# Designing a minibinder for a bacterial mother cell sporulation ATPase

Target sequence: MYFRFPLRIGGSSPQAQPLRTTPKQKNRKISDERQQIKPEQVLEELNGLIGLSEVKNLVSEISAYVQIQRRRERVSLRTEQLVLHMIFKGNPGTGKTTIARIMGKLFCSMGVLSRGHLIEVERADLVGEYIGHTAHKTREQVKKAMGGILFIDEAYSLARGGEKDFGKESIDVLVKAMEDHKDNLVLILAGYKREMEWFLRSNPGLYSRFPVHITFPDYSVDELLQIGTLMLKQRQYRMLSEARTALCKILEEKKREGNYNEGNARLVRNLIERAIRRQAVRLVKRRRLTREELMIIRPEDFE

Starting binder: GYREVAEVARDHRFEMARQMDQEERQLFYHLLAFAFEAGSEEDLRLTAGFLYDLLRQVERRVRGPEARPFREFLRAYEAA

The predicted pose of the binder on its target:
Amino acid sequence: MYFRFPLRIGGSSPQAQPLRTTPKQKNRKISDERQQIKPEQVLEELNGLIGLSEVKNLVSEISAYVQIQRRRERVSLRTEQLVLHMIFKGNPGTGKTTIARIMGKLFCSMGVLSRGHLIEVERADLVGEYIGHTAHKTREQVKKAMGGILFIDEAYSLARGGEKDFGKESIDVLVKAMEDHKDNLVLILAGYKREMEWFLRSNPGLYSRFPVHITFPDYSVDELLQIGTLMLKQRQYRMLSEARTALCKILEEKKREGNYNEGNARLVRNLIERAIRRQAVRLVKRRRLTREELMIIRPEDFE
Amino acid sequence: GYREVAEVARDHRFEMARQMDQEERQLFYHLLAFAFEAGSEEDLRLTAGFLYDLLRQVERRVRGPEARPFREFLRAYEAA
């Protein structure tokens, strides 16, 4: 009578060796908690954000597709590997990093990624000063991102310069990693819309490897007004129609001026904070104030 | 600093969100997004202040062990 023990040499009793004597680490407990998060909870976070309708629709489509592929597999139907490498196009403060982090958690909760974490990098993290140095730096970041998302901000900076530009070496390493690890790595390239479109046209082999493209528009004036209203309401302030109109005019003027580098969210937050302080200055010398008067933001509070 | 304060809220975001109504959740998730996309410490400080006000308001009506994540956040904020 013969026994085959190919896995019993050293590996046949894993529980007897490592679990018997080693206390578990704090990081392991955190990872276990995150693996219990259901896709519905992550989608609730996404759907709680005002705006981003195209992003929400696309994420819903990806989620539905993955769930259906799993059901097809359970009944022995053919399934296809989903390639989820993405291009994010939009201005700062439009939610690109937030959405990338949500997608990592969603993909982990659905079993697409093993960890679902986000490694955010830029050119300086990927490109070195000589050939081979760049490949090493880029591979280190890929290794850190394994099981999750590698998020490359201002990715067009990798194409800067001529033929001696070490950014090309980084792109070549990334392309190989995308193919070798597509089952447990998602690459996201992010940046301004025009620059990203130029970058992809200049690198057509790269373009074909990113099937998912998402545009992150600036918040509309109406969306910024909704956020501001929530901020005020939470602190028990409210705008009557005249004050809402005043804020709307300010937001329209600020967007028309093209001073969006401060971020859409920063603008409305700063205006609300200032309005609350100005309301206090307007009311402080009054001897008698009603509850209603203490709650109301007036048009002059935005001036 | 205020990044670590915001990380407490992010780490417990689903536990906290379950104690909120719909408008509170919308604001909460936006404030978390603003905190982790902030470009400066001043932006982060202002955003953490809005988180503090929201989470303190919710904490006052939460009973039992579900209040623990809120109290952890409030302590972190007051220390910062």

All structures and binding effects here are computed predictions, not experimental findings.

## Phe34Met

Phe34Met was predicted to bind about as well as the starting design, which remained the parent. On binder helix 2, Phe34 had packed against target Ile227, Met231 and Ala265. Methionine gave up Ile227 but reached Arg266, apparently an even trade.

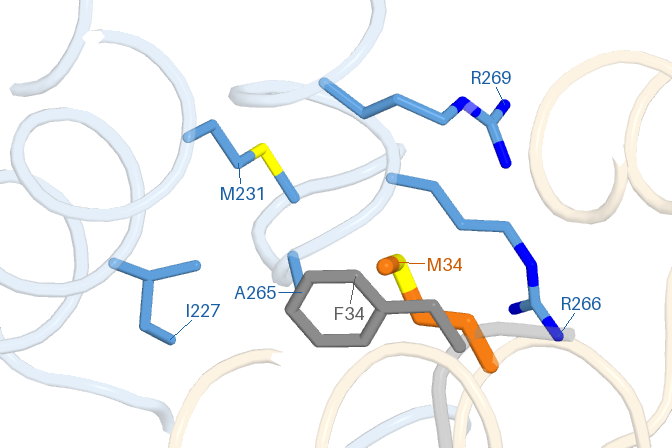
Phe34Met near target Ile227, Met231, Ala265 and Arg266, with the old side chain gray, the new one orange and target residues blue. These views use one predicted model apiece and draw its polar contacts as dashes; only those that persist from model to model count as bonds in the text.

## Phe14Arg + His30Leu + Asp53Glu

Per the model, Phe14Arg + His30Leu + Asp53Glu probably lowered affinity sharply. No reliable pose emerged, so the cause is uncertain. In the parent, Phe14 packed on target Ile37 and Gln41, His30 hydrogen-bonded to the target's Ile50 backbone, and Asp53 paired with target Arg235. Leucine's side chain cannot hydrogen-bond, making it one suspect.

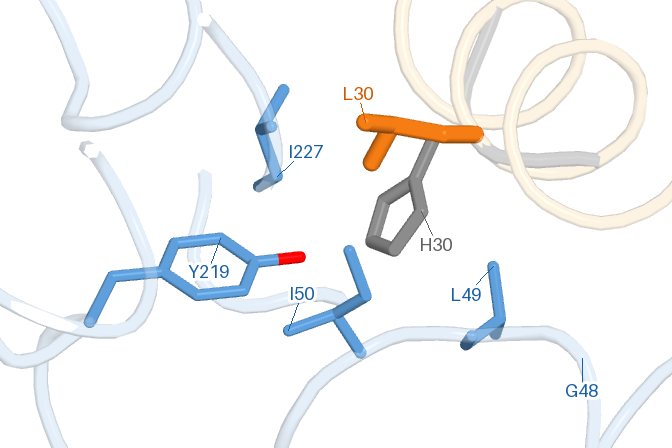
His30Leu, laid onto the parent's pose, near target Leu49, Ile50 and Tyr219.

## Arg10Tyr + Phe34Leu

The Arg10Tyr + Phe34Leu variant was predicted to bind more tightly and became the parent. On helix 1, Arg10 had sat against target Arg101; tyrosine kept that packing without the like charge. Leu34 shifted from target Ile227 and Met231 toward Arg266 and Arg269, retaining Ala265. Relief of repulsion is plausible, but neither mutation was tested alone.

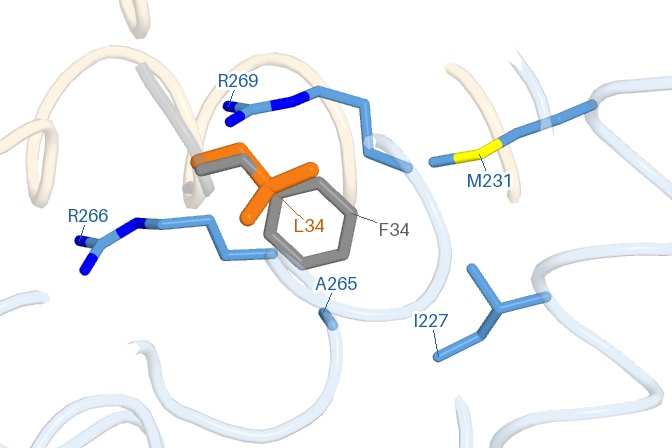
Phe34Leu among target Ile227, Met231, Ala265, Arg266 and Arg269.

## Phe14Trp + Glu15Pro + Leu27Ile

Phe14Trp + Glu15Pro + Leu27Ile scored far worse than the parent in predicted binding. The contacts hardly explain this: Trp14 kept its partners and added target Glu45 and Lys105, while Ile27 still touched target Leu230, Met231 and Gln234. Position 15 made no steady contact, but proline lacks a backbone NH and may have distorted helix 1.

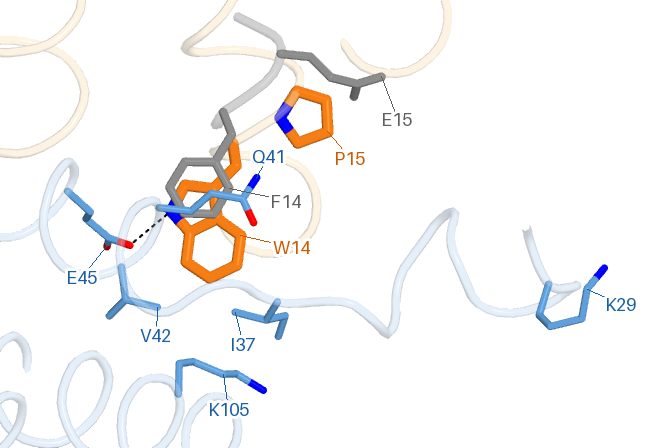
Phe14Trp + Glu15Pro near target Ile37, Gln41, Val42, Glu45 and Lys105.

## Phe50Gln + Asp53Tyr

According to the model, Phe50Gln + Asp53Tyr likely weakened binding. On helix 3, Phe50 had lain across target Met231, Arg235, Arg269, Ile272 and Glu273. Glutamine kept only Arg269 packing and a hydrogen bond to Glu273. Tyr53 replaced the salt bridge to Arg235 with packing. Either loss could have mattered.

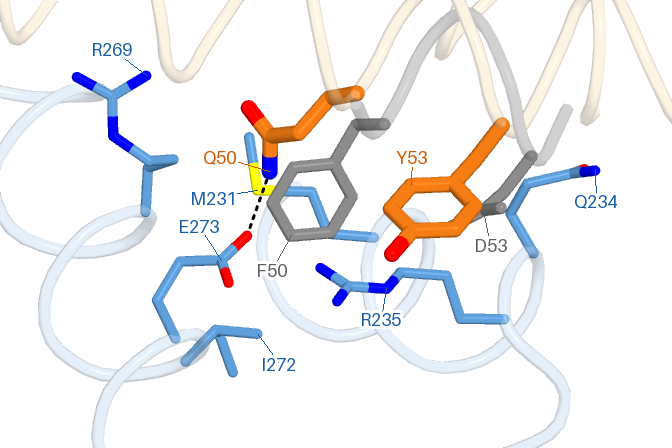
Phe50Gln + Asp53Tyr beside target Met231, Arg235, Arg269 and Glu273.

## His30Asn

The modelled complex with His30Asn was tighter, making this design the parent. Asparagine, on helix 2, lost histidine's packing on target Tyr219 and Ile227, but kept the hydrogen bond to the Ile50 backbone and added one to Gly48. An amide can both donate and accept hydrogen bonds, which seems to suit this stretch of backbone.

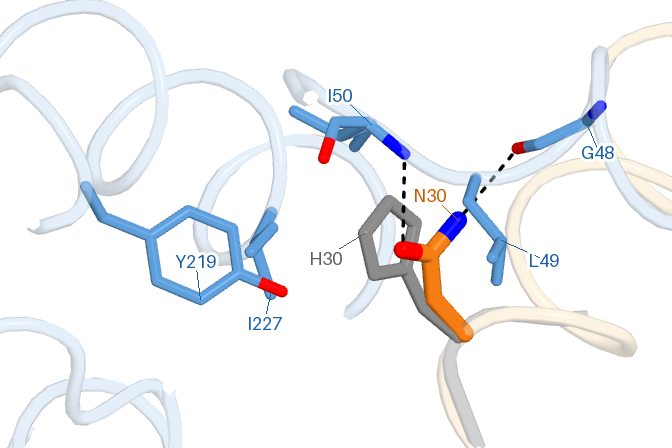
His30Asn beside target Gly48, Leu49 and Ile50.

## Tyr29Phe + Leu46Lys

Tyr29Phe + Leu46Lys came out about level in predicted binding, so the parent stood. Phe29 kept target Glu45 but lost Glu44. On helix 3, Lys46 still packed on target Arg269 and added Glu273 packing and a hydrogen bond to Asn270. Its positive charge beside Arg269 may have offset those gains.

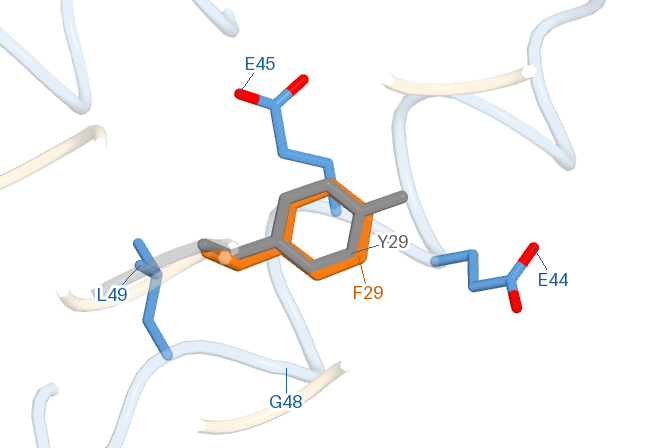
Tyr29Phe near target Glu44 and Glu45.

## Leu34Met + Phe36Ile + Gly39Glu

Per the model, Leu34Met + Phe36Ile + Gly39Glu probably raised affinity, and all three were carried forward. Met34 traded target Arg266 for Met231. Phe36 had only grazed target Arg101, whereas isoleucine packed on Thr97, Thr98 and Arg101. In the binder's loop, Glu39 formed a salt bridge with Arg266, which glycine had scarcely reached. Binder Glu7 also paired with Arg101. The credit cannot be divided among the mutations.

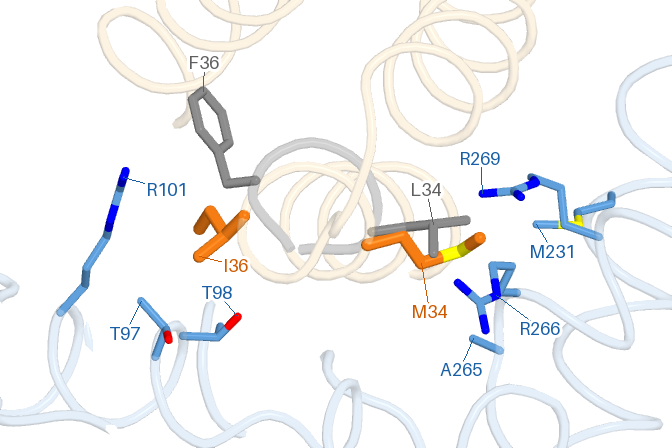
Leu34Met + Phe36Ile near target Thr97, Thr98, Arg101, Met231 and Ala265.

## His12Asp

The His12Asp variant was expected to bind about as tightly as the parent and was not kept. His12, on helix 1, had only brushed target Arg34, and aspartate made no steady contact. The position was probably too peripheral for its charge to count.

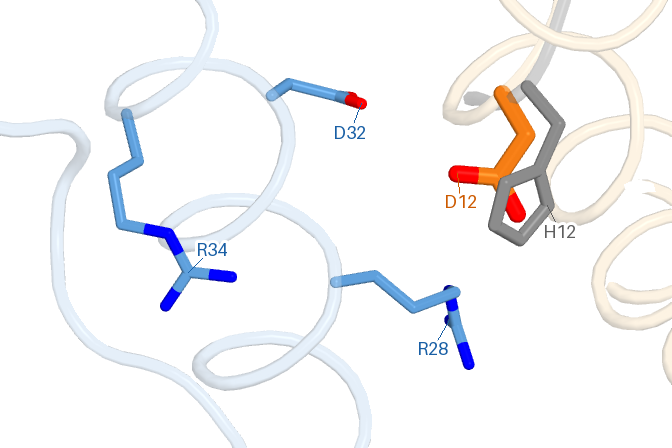
His12Asp near target Arg28, Asp32 and Arg34.

## Arg13Gln + Glu37Lys

Predicted binding was far worse with Arg13Gln + Glu37Lys. Gln13 exchanged a salt bridge to target Glu45 for hydrogen bonds to Glu45 and Lys105. Glu37, on helix 2, had nestled against target Gly93 and Gly95 and hydrogen-bonded to the backbone of Thr97 and Thr98. Lysine kept only Thr97 packing. Backbone NH groups at the start of a helix favor an anion, so the charge reversal is the likelier culprit, though it was not isolated.

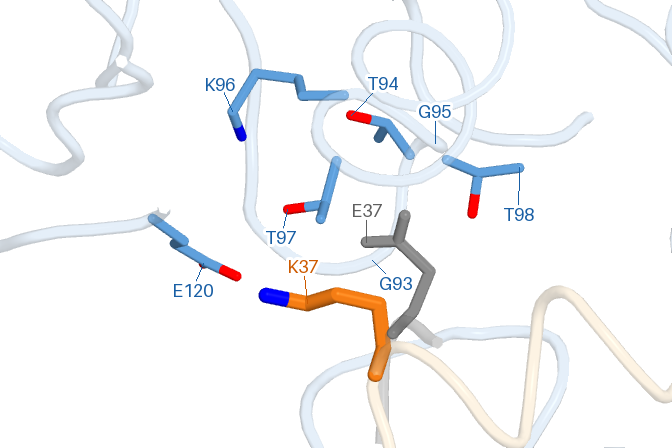
Glu37Lys beside target Gly93, Gly95, Thr97 and Thr98.

## Asn30Asp

By the model's estimate, Asn30Asp reduced affinity. Aspartate kept the packing on target Leu49 and Ile50 and the Ile50 backbone hydrogen bond, but lost the bond to Gly48. With the shape nearly unchanged, the likely costs were losing the amide donor and partly burying a charge.

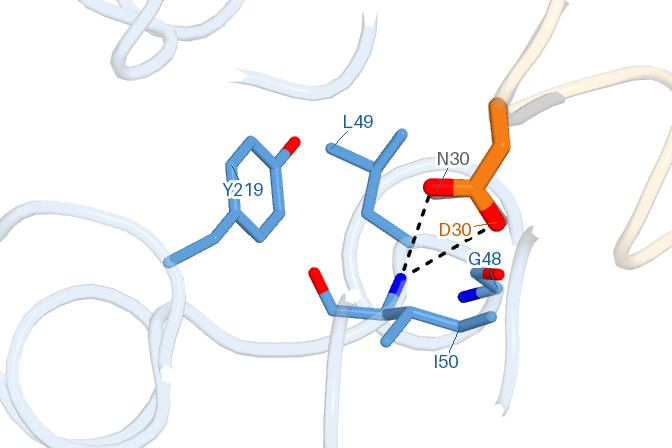
Asn30Asp beside target Gly48, Leu49 and Ile50.

## Asn30Trp

The Asn30Trp variant was predicted to bind far less tightly than the parent. Tryptophan packed on target Ile227, Met231, Ala265 and Val268, abandoning both backbone hydrogen bonds. Binder Arg25 also lost its salt bridge to target Glu44, and binder Met34 lost Met231. The added greasy surface apparently could not repay the lost bonds and disturbed neighbors.

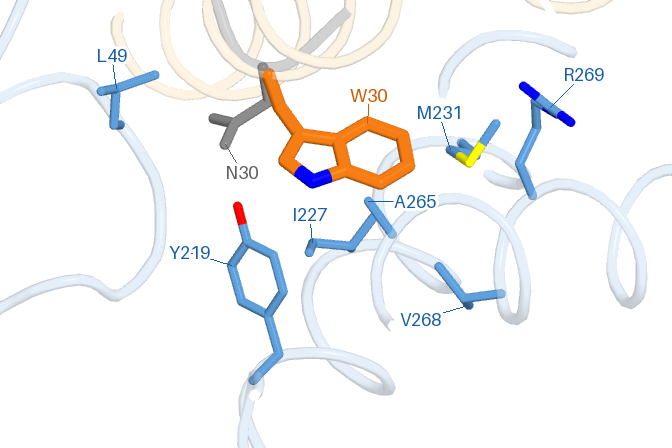
Asn30Trp among target Ile227, Met231, Ala265 and Val268.

## Gln26Ile + Leu31Ile + Leu54Arg

Gln26Ile + Leu31Ile + Leu54Arg fell below the parent in computed binding. On helix 2, Ile26 touched target Gly48 instead of Ile50 and Leu230, and Ile31 met Gln234 where leucine had grazed Met231. On helix 3, Arg54 swapped packing on Gln234 for a hydrogen bond. Binder Leu27 also lost Met231, suggesting a looser fit against that target helix.

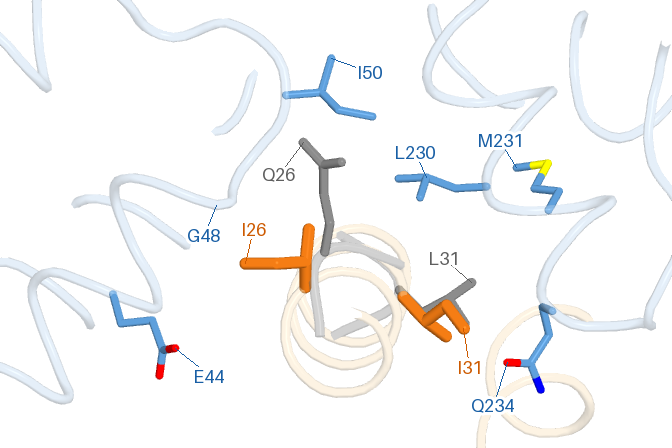
Gln26Ile + Leu31Ile near target Gly48, Ile50, Leu230, Met231 and Gln234.

## Glu37Leu + Gln57Leu

Per the model, Glu37Leu + Gln57Leu probably cut affinity severely, and the binder could not be placed reliably. Leucine side chains can reproduce neither Glu37's hydrogen bonds to target Thr97 and Thr98 nor Gln57's to target Gln234. Both designs that replaced Glu37 fared much worse, although each carried a second mutation.

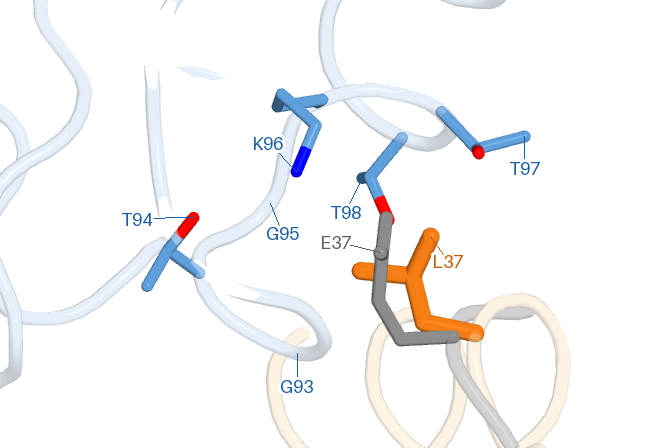
Glu37Leu, laid onto the parent's pose, beside target Gly95, Thr97 and Thr98.

## Phe50Tyr + Gln57Asp

The Phe50Tyr + Gln57Asp variant was modelled as binding about as tightly as the parent and was not adopted. Tyr50 preserved the ring's packing and added hydrogen bonds to target Arg235 and Glu273. Asp57 lost the hydrogen bond to target Gln234, and binder Asp43 and Thr47 lost theirs to Arg269. Gains and losses may have cancelled.

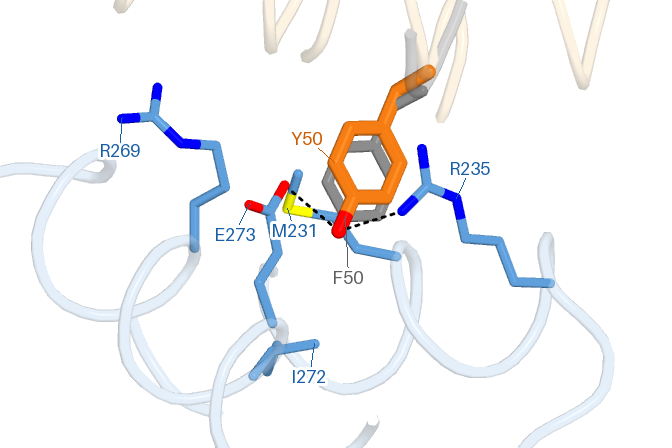
Phe50Tyr among target Met231, Arg235, Arg269 and Glu273.

## The final design

The best design differed from the start by Arg10Tyr + His30Asn + Phe34Met + Phe36Ile + Gly39Glu. Its predicted binding was far better, and its interface was modelled with confidence.

Final binder: GYREVAEVAYDHRFEMARQMDQEERQLFYNLLAMAIEAESEEDLRLTAGFLYDLLRQVERRVRGPEARPFREFLRAYEAA

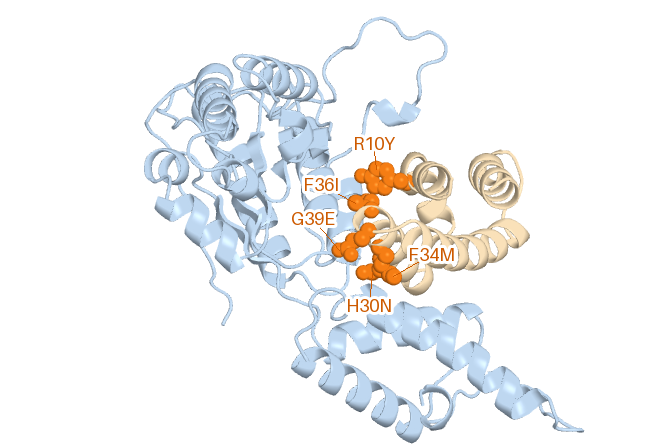
The final complex, with the target pale blue, the binder pale orange and the mutated side chains as orange spheres.

## What this target wants

The predictions favor two polar anchors on binder helix 2: a small, neutral amide at position 30 for the backbone of target Gly48 and Ile50, and glutamate at 37 against target Gly93 through Thr98. The first is better established, resting on single mutations.

Around these, they favor hydrophobic packing: Leu27 and Met34 on target Met231, Ile36 on Thr97 and Thr98, Phe14 on Ile37, and an aromatic ring at binder position 50. The target's arginines appear to prefer acidic or neutral partners, with binder Glu7 and Tyr10 at Arg101, Glu39 and Asp43 at Arg266, Asp43 at Arg269, and Asp53 at Arg235. Binder Arg13 and Arg25 meet target Glu45 and Glu44.

The predictions argue against a large aromatic or acidic residue at binder position 30. Less certainly, since these mutations came in groups, they disfavor replacing Glu37, removing the ring at 50 or putting proline in helix 1.